The target was a Nif11 domain-containing protein from Cyanophyceae.

Target sequence: MSQRQEVLNFFQKVCDDPQVQNALKPPCPPTREGFAQVAQANGYTINGHAIDDYVRFYQFYHECQGAIDRHQQGKEKLADWLNQWEQHLQNFDDDPMDDRHDTIKRFM

Starting minibinder sequence: SKKAAKEVVKARTKMLRKIVKRLPFKESRKEQLKMVDVFEKKSTKVIDSLNEKEIMRLINYVHFLTEQWILHLFYKISEEISNN

Predicted starting complex, target first:
């Protein structure tokens, strides 16, 4: 089972199980590492990096909104932006030293 | 087709809204619901100006973005539960 699927399964459990919810409250640190420790105690093979990068969601969201806006304004074709993004993502998937690439790979 | 692509967007946003409603803090729910509404509106509108190849590429990105969004929401729910 992939790290991504383990993370999804754990957070689904958090949503559904009051005992797991209580385990996430103090003294558990409100950090990725703290949450990963709770996940491990509940049988999920997760480390802190596997939970990483909700900040990258906001970047992806705003970049997409900007690309749509520029397309609607006639300043840039959305298709060209999407082509560049697809190539960028593929190149980052092949480069293990790229932190953004590693993050996208873990959450794909 | 344009109609089918819009239905894909709406299916993804419906799932996102279901997850958003599980956020404990009401201000976070309001923020995320507004973001979902804006995303849905802009994405469905822009489809009207795209050809079939362009639509396929947009839908691939919609799947990617909404998968990242699901992970973000689950993490945020856990964080908010932790901070009860």
């Amino acid at each position: 089972m992939s790290q991504r699927q383990e993370v999804l399964n754990f957070f689904q459990k958090v949503c559904d199980d009051p005992q797991v919810q209580n385990a996430l409250k103090p003294p558990c640190p409100p950090t990725r590492e703290g949450f990963a420790q709770v996940a491990q105690a509940n049988g999920y093979t997760i480390n802190g990096h596997a939970i990483d990068d909700y900040v990258r969601f906001y970047q992806f969201y705003h970049e997409c909104q900007g690309a749509i806006d520029r397309h609607q304004q006639g300043k840039e074709k959305l298709a060209d932006w999407l082509n560049q993004w697809e190539q960028h993502l593929q190149n980052f998937d092949d480069d293990p030293m790229d932190d953004r690439h590693d993050t996208i790979k873990r959450f794909m | 087709s344009k109609k089918a692509a819009k239905e894909v967007v709406k299916a993804r946003t419906k799932m996102l809204r279901k997850i958003v409603k599980r956020l404990p803090f009401k201000e976070s729910r309001k923020e995320q619901l507004k973001m979902v509404d804006v995303f849905e509106k802009k994405s469905t509108k822009v489809i009207d100006s795209l050809n079939e190849k362009e639509i396929m590429r947009l839908i691939n990105y919609v799947h990617f973005l909404t998968e990242q969004w699901i992970l973000h929401l689950f993490y945020k729910i856990s964080e908010e539960i932790s901070n009860n």

All complex structures and effects on binding described here were computed, not measured.

The first mutant carried I81E, in the binder's third helix, where the isoleucine had rested against target Q21. Predicted binding got worse, and the starting design was retained. The mutant could not be placed reliably on the target, so its contacts were unknown, but a negative charge may have been a poor substitute for nonpolar packing there.

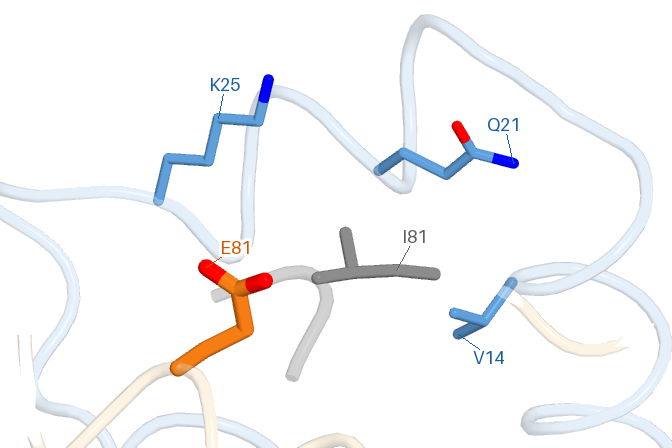
I81E laid onto the earlier design's pose, with the old side chain in gray, the new one in orange and target V14, Q21 and K25 in blue. Dashes in these pictures mark polar contacts in a single prediction; the discussion ignores those that don't recur across predictions.

E54D+L58R+L65D altered the same helix. Binder E54 had touched target A79, L58 had grazed target L78 and L82, and L65 had sat among target F57, F60 and Y61. The complex was predicted to bind far less tightly than the best design so far, and no dependable arrangement emerged. Putting charges in place of two leucines, especially beside the aromatic rings, was a plausible cause, although no change was isolated.

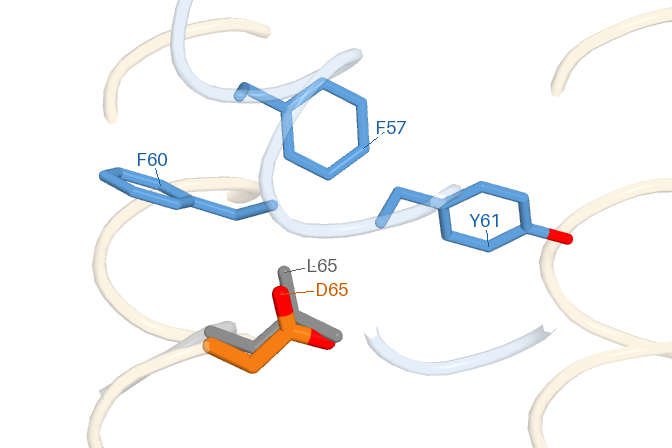
L65D laid onto the earlier design's pose, with target F57, F60 and Y61.

In M35D+K42L+I70L, binder M35, in the second helix, had contacted target F57, Y58 and Y61, hydrogen bonding to the last through the backbone. Binder K42 had met target I68 and formed a salt bridge with D69, while binder I70 had just reached target L8. The computed result was a large decrease in binding. The binder's position became uncertain; an aspartate facing aromatic rings and the removal of the salt bridge could both have contributed.

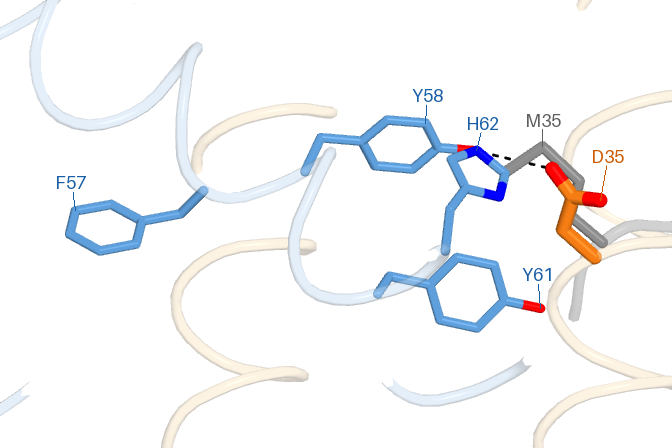
M35D with target F57, Y58, Y61 and H62.

M35A+Y61F shortened that methionine and removed the hydroxyl of binder Y61, which had hydrogen bonded to the backbone of target F60 while the ring lay against target C64, W81, L82 and W85. The predicted effect was essentially null, and neither change was adopted. Binder F61 preserved the ring packing, A35 contacted only target Y61, and binder I77 left target C15. Neither the hydroxyl nor the long methionine seemed essential.

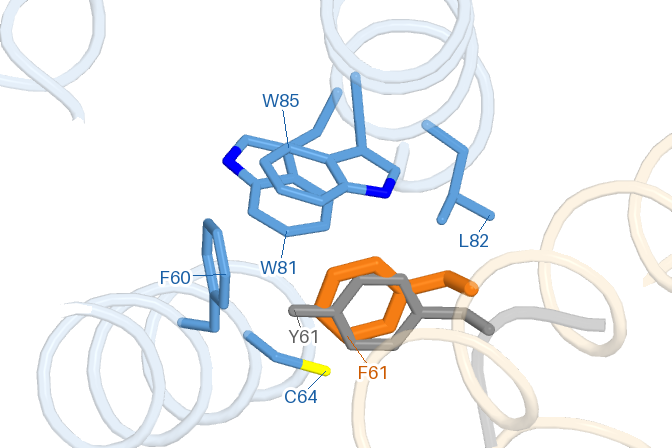
Binder Y61F with target F60, C64, W81, L82 and W85.

Y61F+W69M+L71R combined the same hydroxyl removal with changes at binder W69, which had lain on target F57 and Y61, and binder L71, which had touched target V7 and L8. This mutant was expected to bind much more weakly, and it gave no trustworthy model of the complex. Since Y61F had been tolerated before, the lost tryptophan ring or the arginine beside nonpolar residues was the likelier cause.

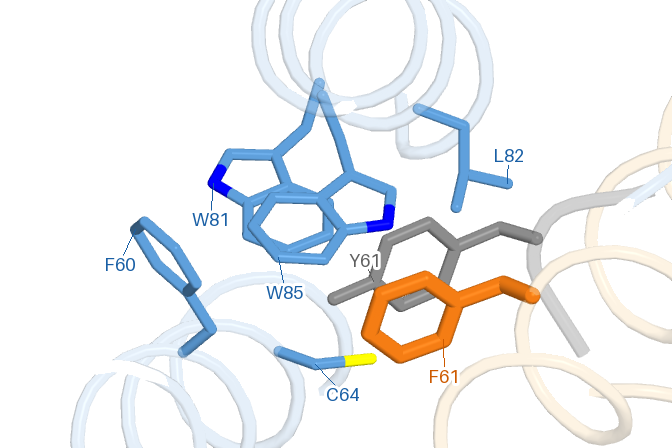
Binder Y61F in the triple mutant, beside target F60, C64, W81, L82 and W85.

V46L enlarged a second-helix residue that had contacted target I68, H71 and L78. Modelled affinity held steady, so the valine stayed. Leucine reached the same partners, suggesting that the extra carbon fitted but found nothing new. Elsewhere, binder F74 gained target Q12, while binder E54 and Y61 lost target A79 and L82, respectively.

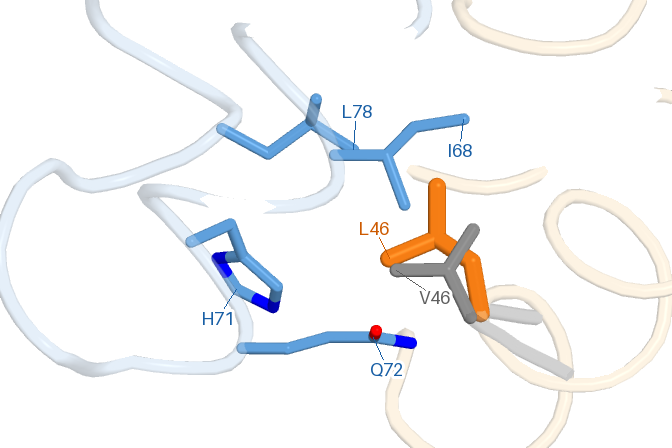
V46L with target I68, H71, Q72 and L78.

In R57K+Y61F+L71M, binder R57 had touched target L82 and hydrogen bonded to N83, binder Y61 had occupied the site around target W81 and W85, and binder L71 had met target V7 and L8. Predicted binding got better, and all three changes were carried forward. K57 kept the arginine's contacts and added a salt bridge to target E86, F61 kept its ring packing, and M71 lay against target R4 and V7. Several contacts with target C15 disappeared. The new charge pair may have helped, but its share could not be separated.

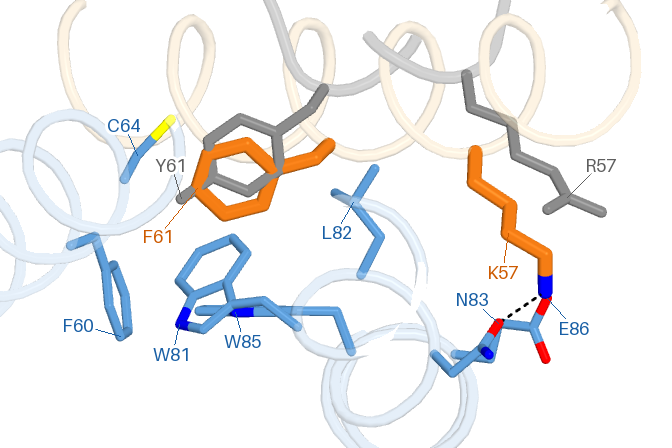
Y61F and R57K with target F60, C64, W81, L82, N83, W85 and E86.

L58F put a ring where leucine had only brushed target L78 and L82. The modelled complex bound about as tightly as the best design so far, and the change was not kept. Binder F58 settled against target I68, L78 and L82, and the contacts with target C15 returned. The contacts did not explain why this added packing brought no gain.

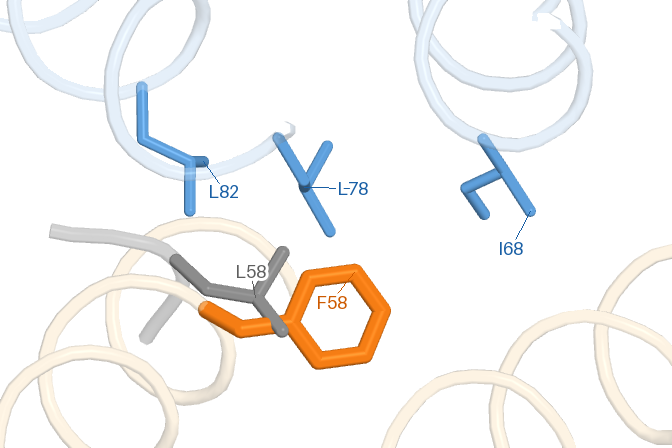
L58F with target I68, L78 and L82.

I70Q+H72M+I81H changed binder I70, marginally in contact with target L8; H72, against target Y54, F57 and Y58; and I81, against target Q21. No appreciable difference in binding was computed, and the mutant was set aside. Q70 rested on target L8, M72 retained target F57 and Y58, and H81 still met target Q21. These largely uncharged replacements apparently preserved enough of the packing.

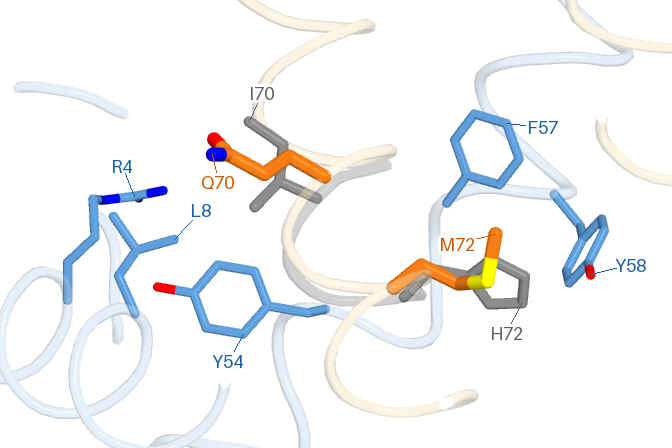
H72M and I70Q with target R4, L8, Y54, F57 and Y58.

In F64M+S82A, binder F64 had contacted target F60, W85 and L89, and binder S82 had touched target L24. The predicted effect was neutral, and the best design so far stood. M64 kept target F60 and W85 but not L89, and A82 kept target L24. A flexible nonpolar chain seemed an adequate stand-in for the ring, and the serine hydroxyl appeared dispensable.

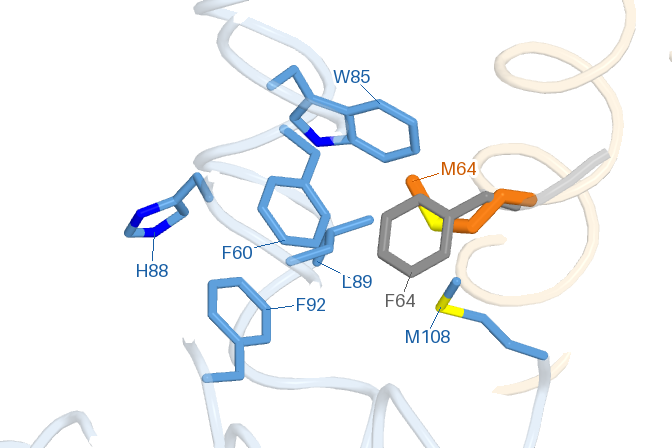
F64M with target F60, W85, H88, L89, F92 and M108.

M35K+Y75L replaced the methionine lying on target F57, Y58 and Y61, and a tyrosine that had hydrogen bonded to the backbone of target P30 and touched target R32, F35 and I51. The pair was expected to leave binding much as it was, and was not retained. K35 reproduced the methionine's contacts, probably through its long hydrocarbon stem, which aspartate lacks. L75 met target F35, I51 and V55, while binder Q32 lost its hydrogen bond to target Y58.

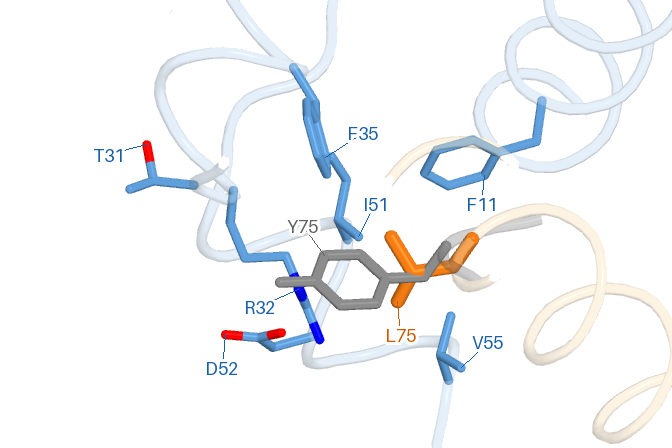
Y75L with target F11, R32, F35, I51 and V55.

I77T altered a third-helix residue that had made only glancing contact with target C15. Under this change, predicted affinity went up, and it was carried forward. T77 lay against target F11, and binder L23, F39 and N60 gained target F11, Y61 and W85, respectively, although contacts of binder M71, Y75 and S82 were lost. The smaller side chain may have let the helices settle differently along the target.

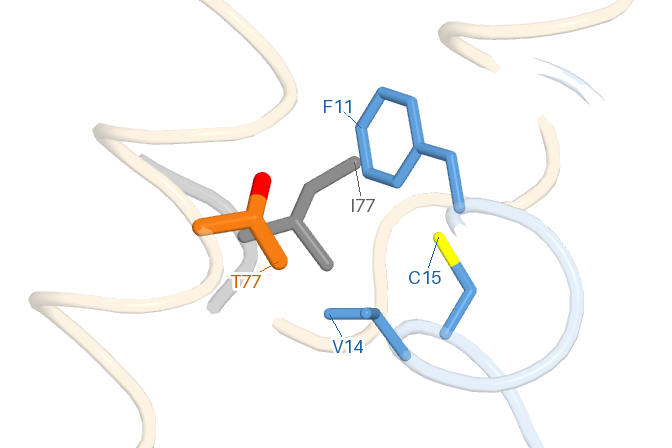
I77T with target F11, V14 and C15.

In V38E+L58F+M71S, binder V38 had skimmed target Y61 and Q65, L58 had skimmed target L82, and M71 had rested on target V7, P96 and M97. Modelled binding got worse, and the changes were dropped. E38 remained peripheral and F58 again reached target I68, L78 and L82, but S71 only grazed target Y54. The contacts recently gained by binder L23, F39 and N60 vanished. With L58F neutral earlier, loss of the methionine's packing was a reasonable suspect.

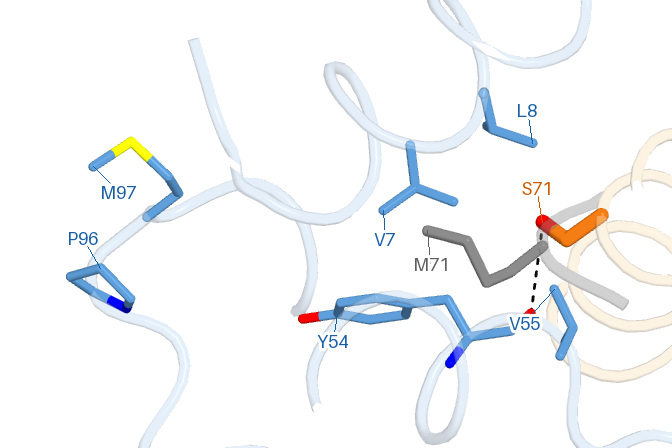
M71S with target V7, L8, Y54, V55, P96 and M97.

V38E+E79R paired the same change near target Y61 and Q65 with a charge reversal at binder E79, which had touched target F35. The complex was predicted to bind more tightly than the best design so far, and both changes were kept. R79 spanned target P30 and F35, binder F74 gained target I51, and E38 still made little contact. The arginine's longer reach offered a likely explanation, though neither change was tested alone.

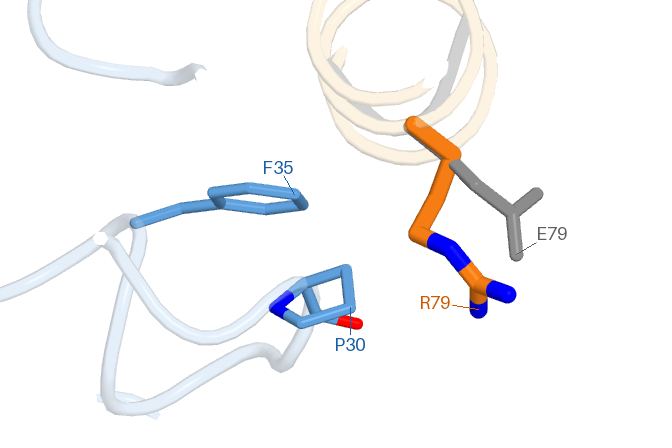
E79R with target P30 and F35.

I70F+I81S replaced two isoleucines: binder I70 by then lay on target L8, and I81 on target V14, Q21, L24 and K25. Computed binding showed a large decrease. F70 reached target L8 and F11, but S81 held no stable contact, and binder L23, P24 and F39 lost their packing. Serine was probably too small to cover the patch, although the bulkier F70 could also have displaced its neighbors.

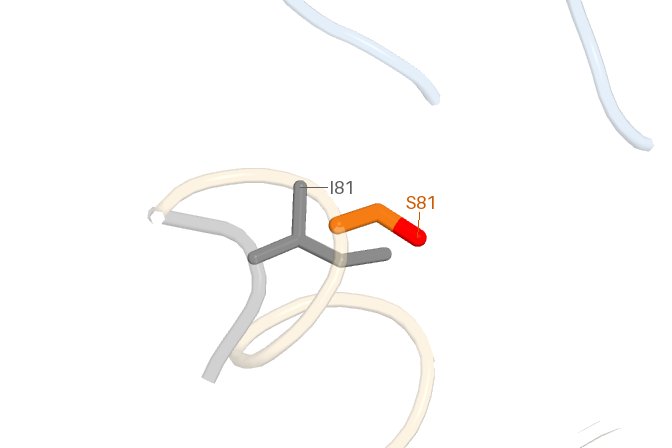
I81S with the old binder laid onto the new pose and no target residue near enough to be drawn.

In E54D+F64K+E67Y, binder E54 had touched target A79, F64 had contacted target F60, W85 and L89, and E67 had formed a salt bridge with target R4. The net predicted effect was negligible, and nothing was adopted. D54 kept target A79, K64 lay along target L89 and F92, and Y67 met target R4 and P96. These new contacts may have offset the lost salt bridge and reduced aromatic packing.

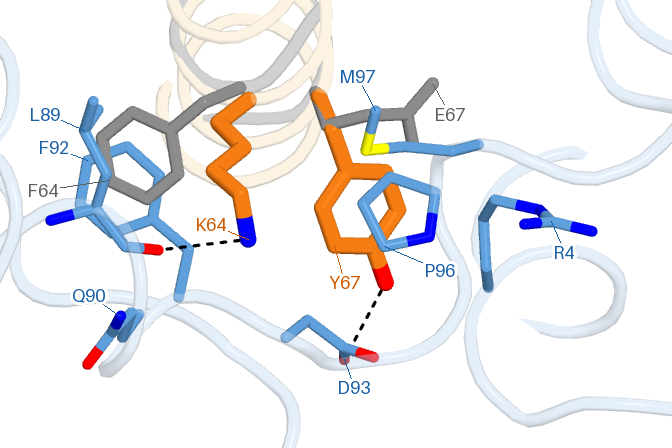
F64K and E67Y with target R4, L89, F92, D93 and P96.

M15Y+K42T changed a first-helix methionine that had scarcely reached target R4, and the lysine that had engaged target I68 and D69. Binding was expected to remain about the same, so the best design so far was unchanged. Y15 touched target L8, and T42 kept target I68 while hydrogen bonding to target Q65. The salt bridge thus seemed replaceable, at least when other contacts formed.

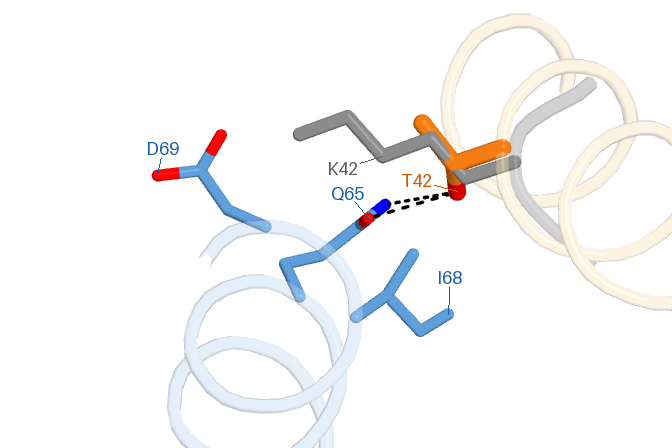
K42T with target Q65, I68 and D69.

M71S, made alone, shortened a side chain that had rested on target V7. Predicted affinity went down, and the methionine was retained. S71 merely brushed target A50, and binder P24 lost target C15. Together with the leucine, methionine and arginine variants, this suggested that the position called for a sizeable nonpolar side chain.

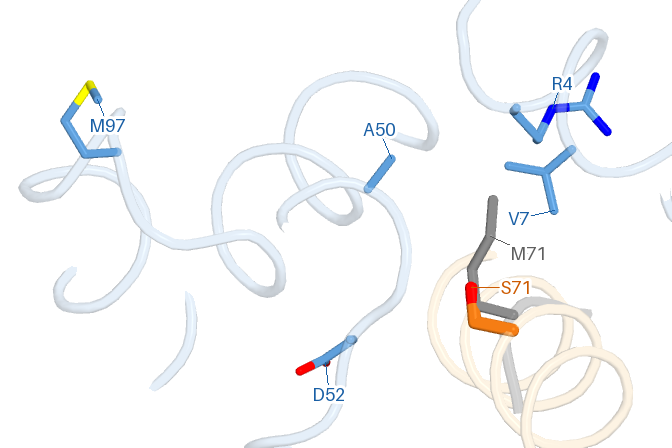
M71S with target R4, V7, A50, D52 and M97.

In M35G+F39Y+L58I, binder M35 had covered target F57, Y58 and Y61, F39 had also met target Y61, and L58 had lightly touched target L82. Predicted binding got worse, and the mutant was discarded. G35 kept only the backbone hydrogen bond, Y39 and I58 made marginal contacts, and binder L65 lost target Y61. Alanine at position 35 had still packed against that tyrosine, so uncovering it from several sides was a plausible cause, perhaps compounded by glycine's tendency to destabilize helices.

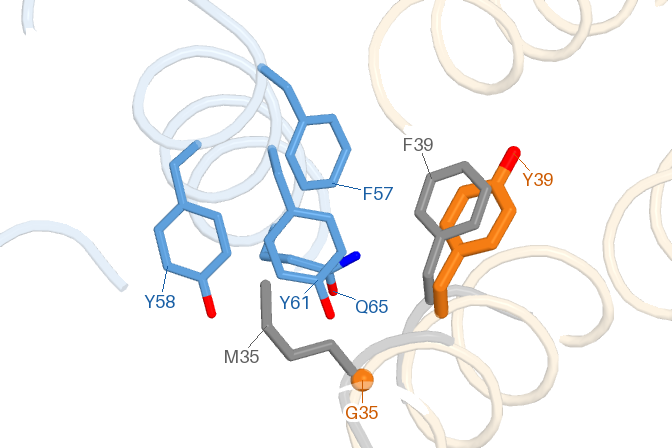
M35G and F39Y with target F57, Y58, Y61 and Q65.

The best design overall carried V38E+R57K+Y61F+L71M+I77T+E79R. It was predicted to bind far better than the starting design, and its interface was modelled with confidence.

Final sequence: SKKAAKEVVKARTKMLRKIVKRLPFKESRKEQLKMVDEFEKKSTKVIDSLNEKEIMKLINFVHFLTEQWIMHLFYKTSREISNN

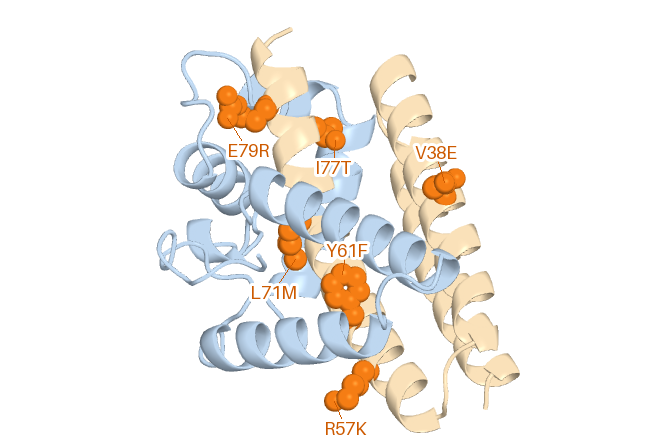
The whole final complex, with the target in pale blue, the binder in pale orange and side chains that differ from the start as orange spheres.

The predictions favored a long, mostly nonpolar face on the binder's third helix, supported by the second. At its center, an aromatic ring at binder position 61, with no need for a hydroxyl, filled the site formed by target F60, C64, W81, L82 and W85. Binder M35, F39, L65, W69 and H72 covered the neighboring aromatic surface of target Y54, F57, Y58 and Y61, and binder F74 lay among target V7, F10, F11, V14 and I51. The models also favored a sizeable nonpolar residue at binder 71 against target V7, threonine over isoleucine at 77 beside target F11, and a bulky uncharged residue at 81. Of the retained changes, only I77T was shown to help by itself. Long basic side chains appeared in the improved combinations, with K57 pairing with target E86 and R79 lying across target P30 and F35.

The predictions disfavored serine at binder 71 and glutamate at 81. Less certainly, because they came with other changes, they disfavored aspartate at 35 or 65, arginine at 58 or 71, serine at 81, and loss of packing around target Y61. Binder positions 42, 46, 64, 72, 75 and 82 accepted some substitutions without predicted benefit, and extra packing alone, as with L58F, did not ensure tighter predicted binding.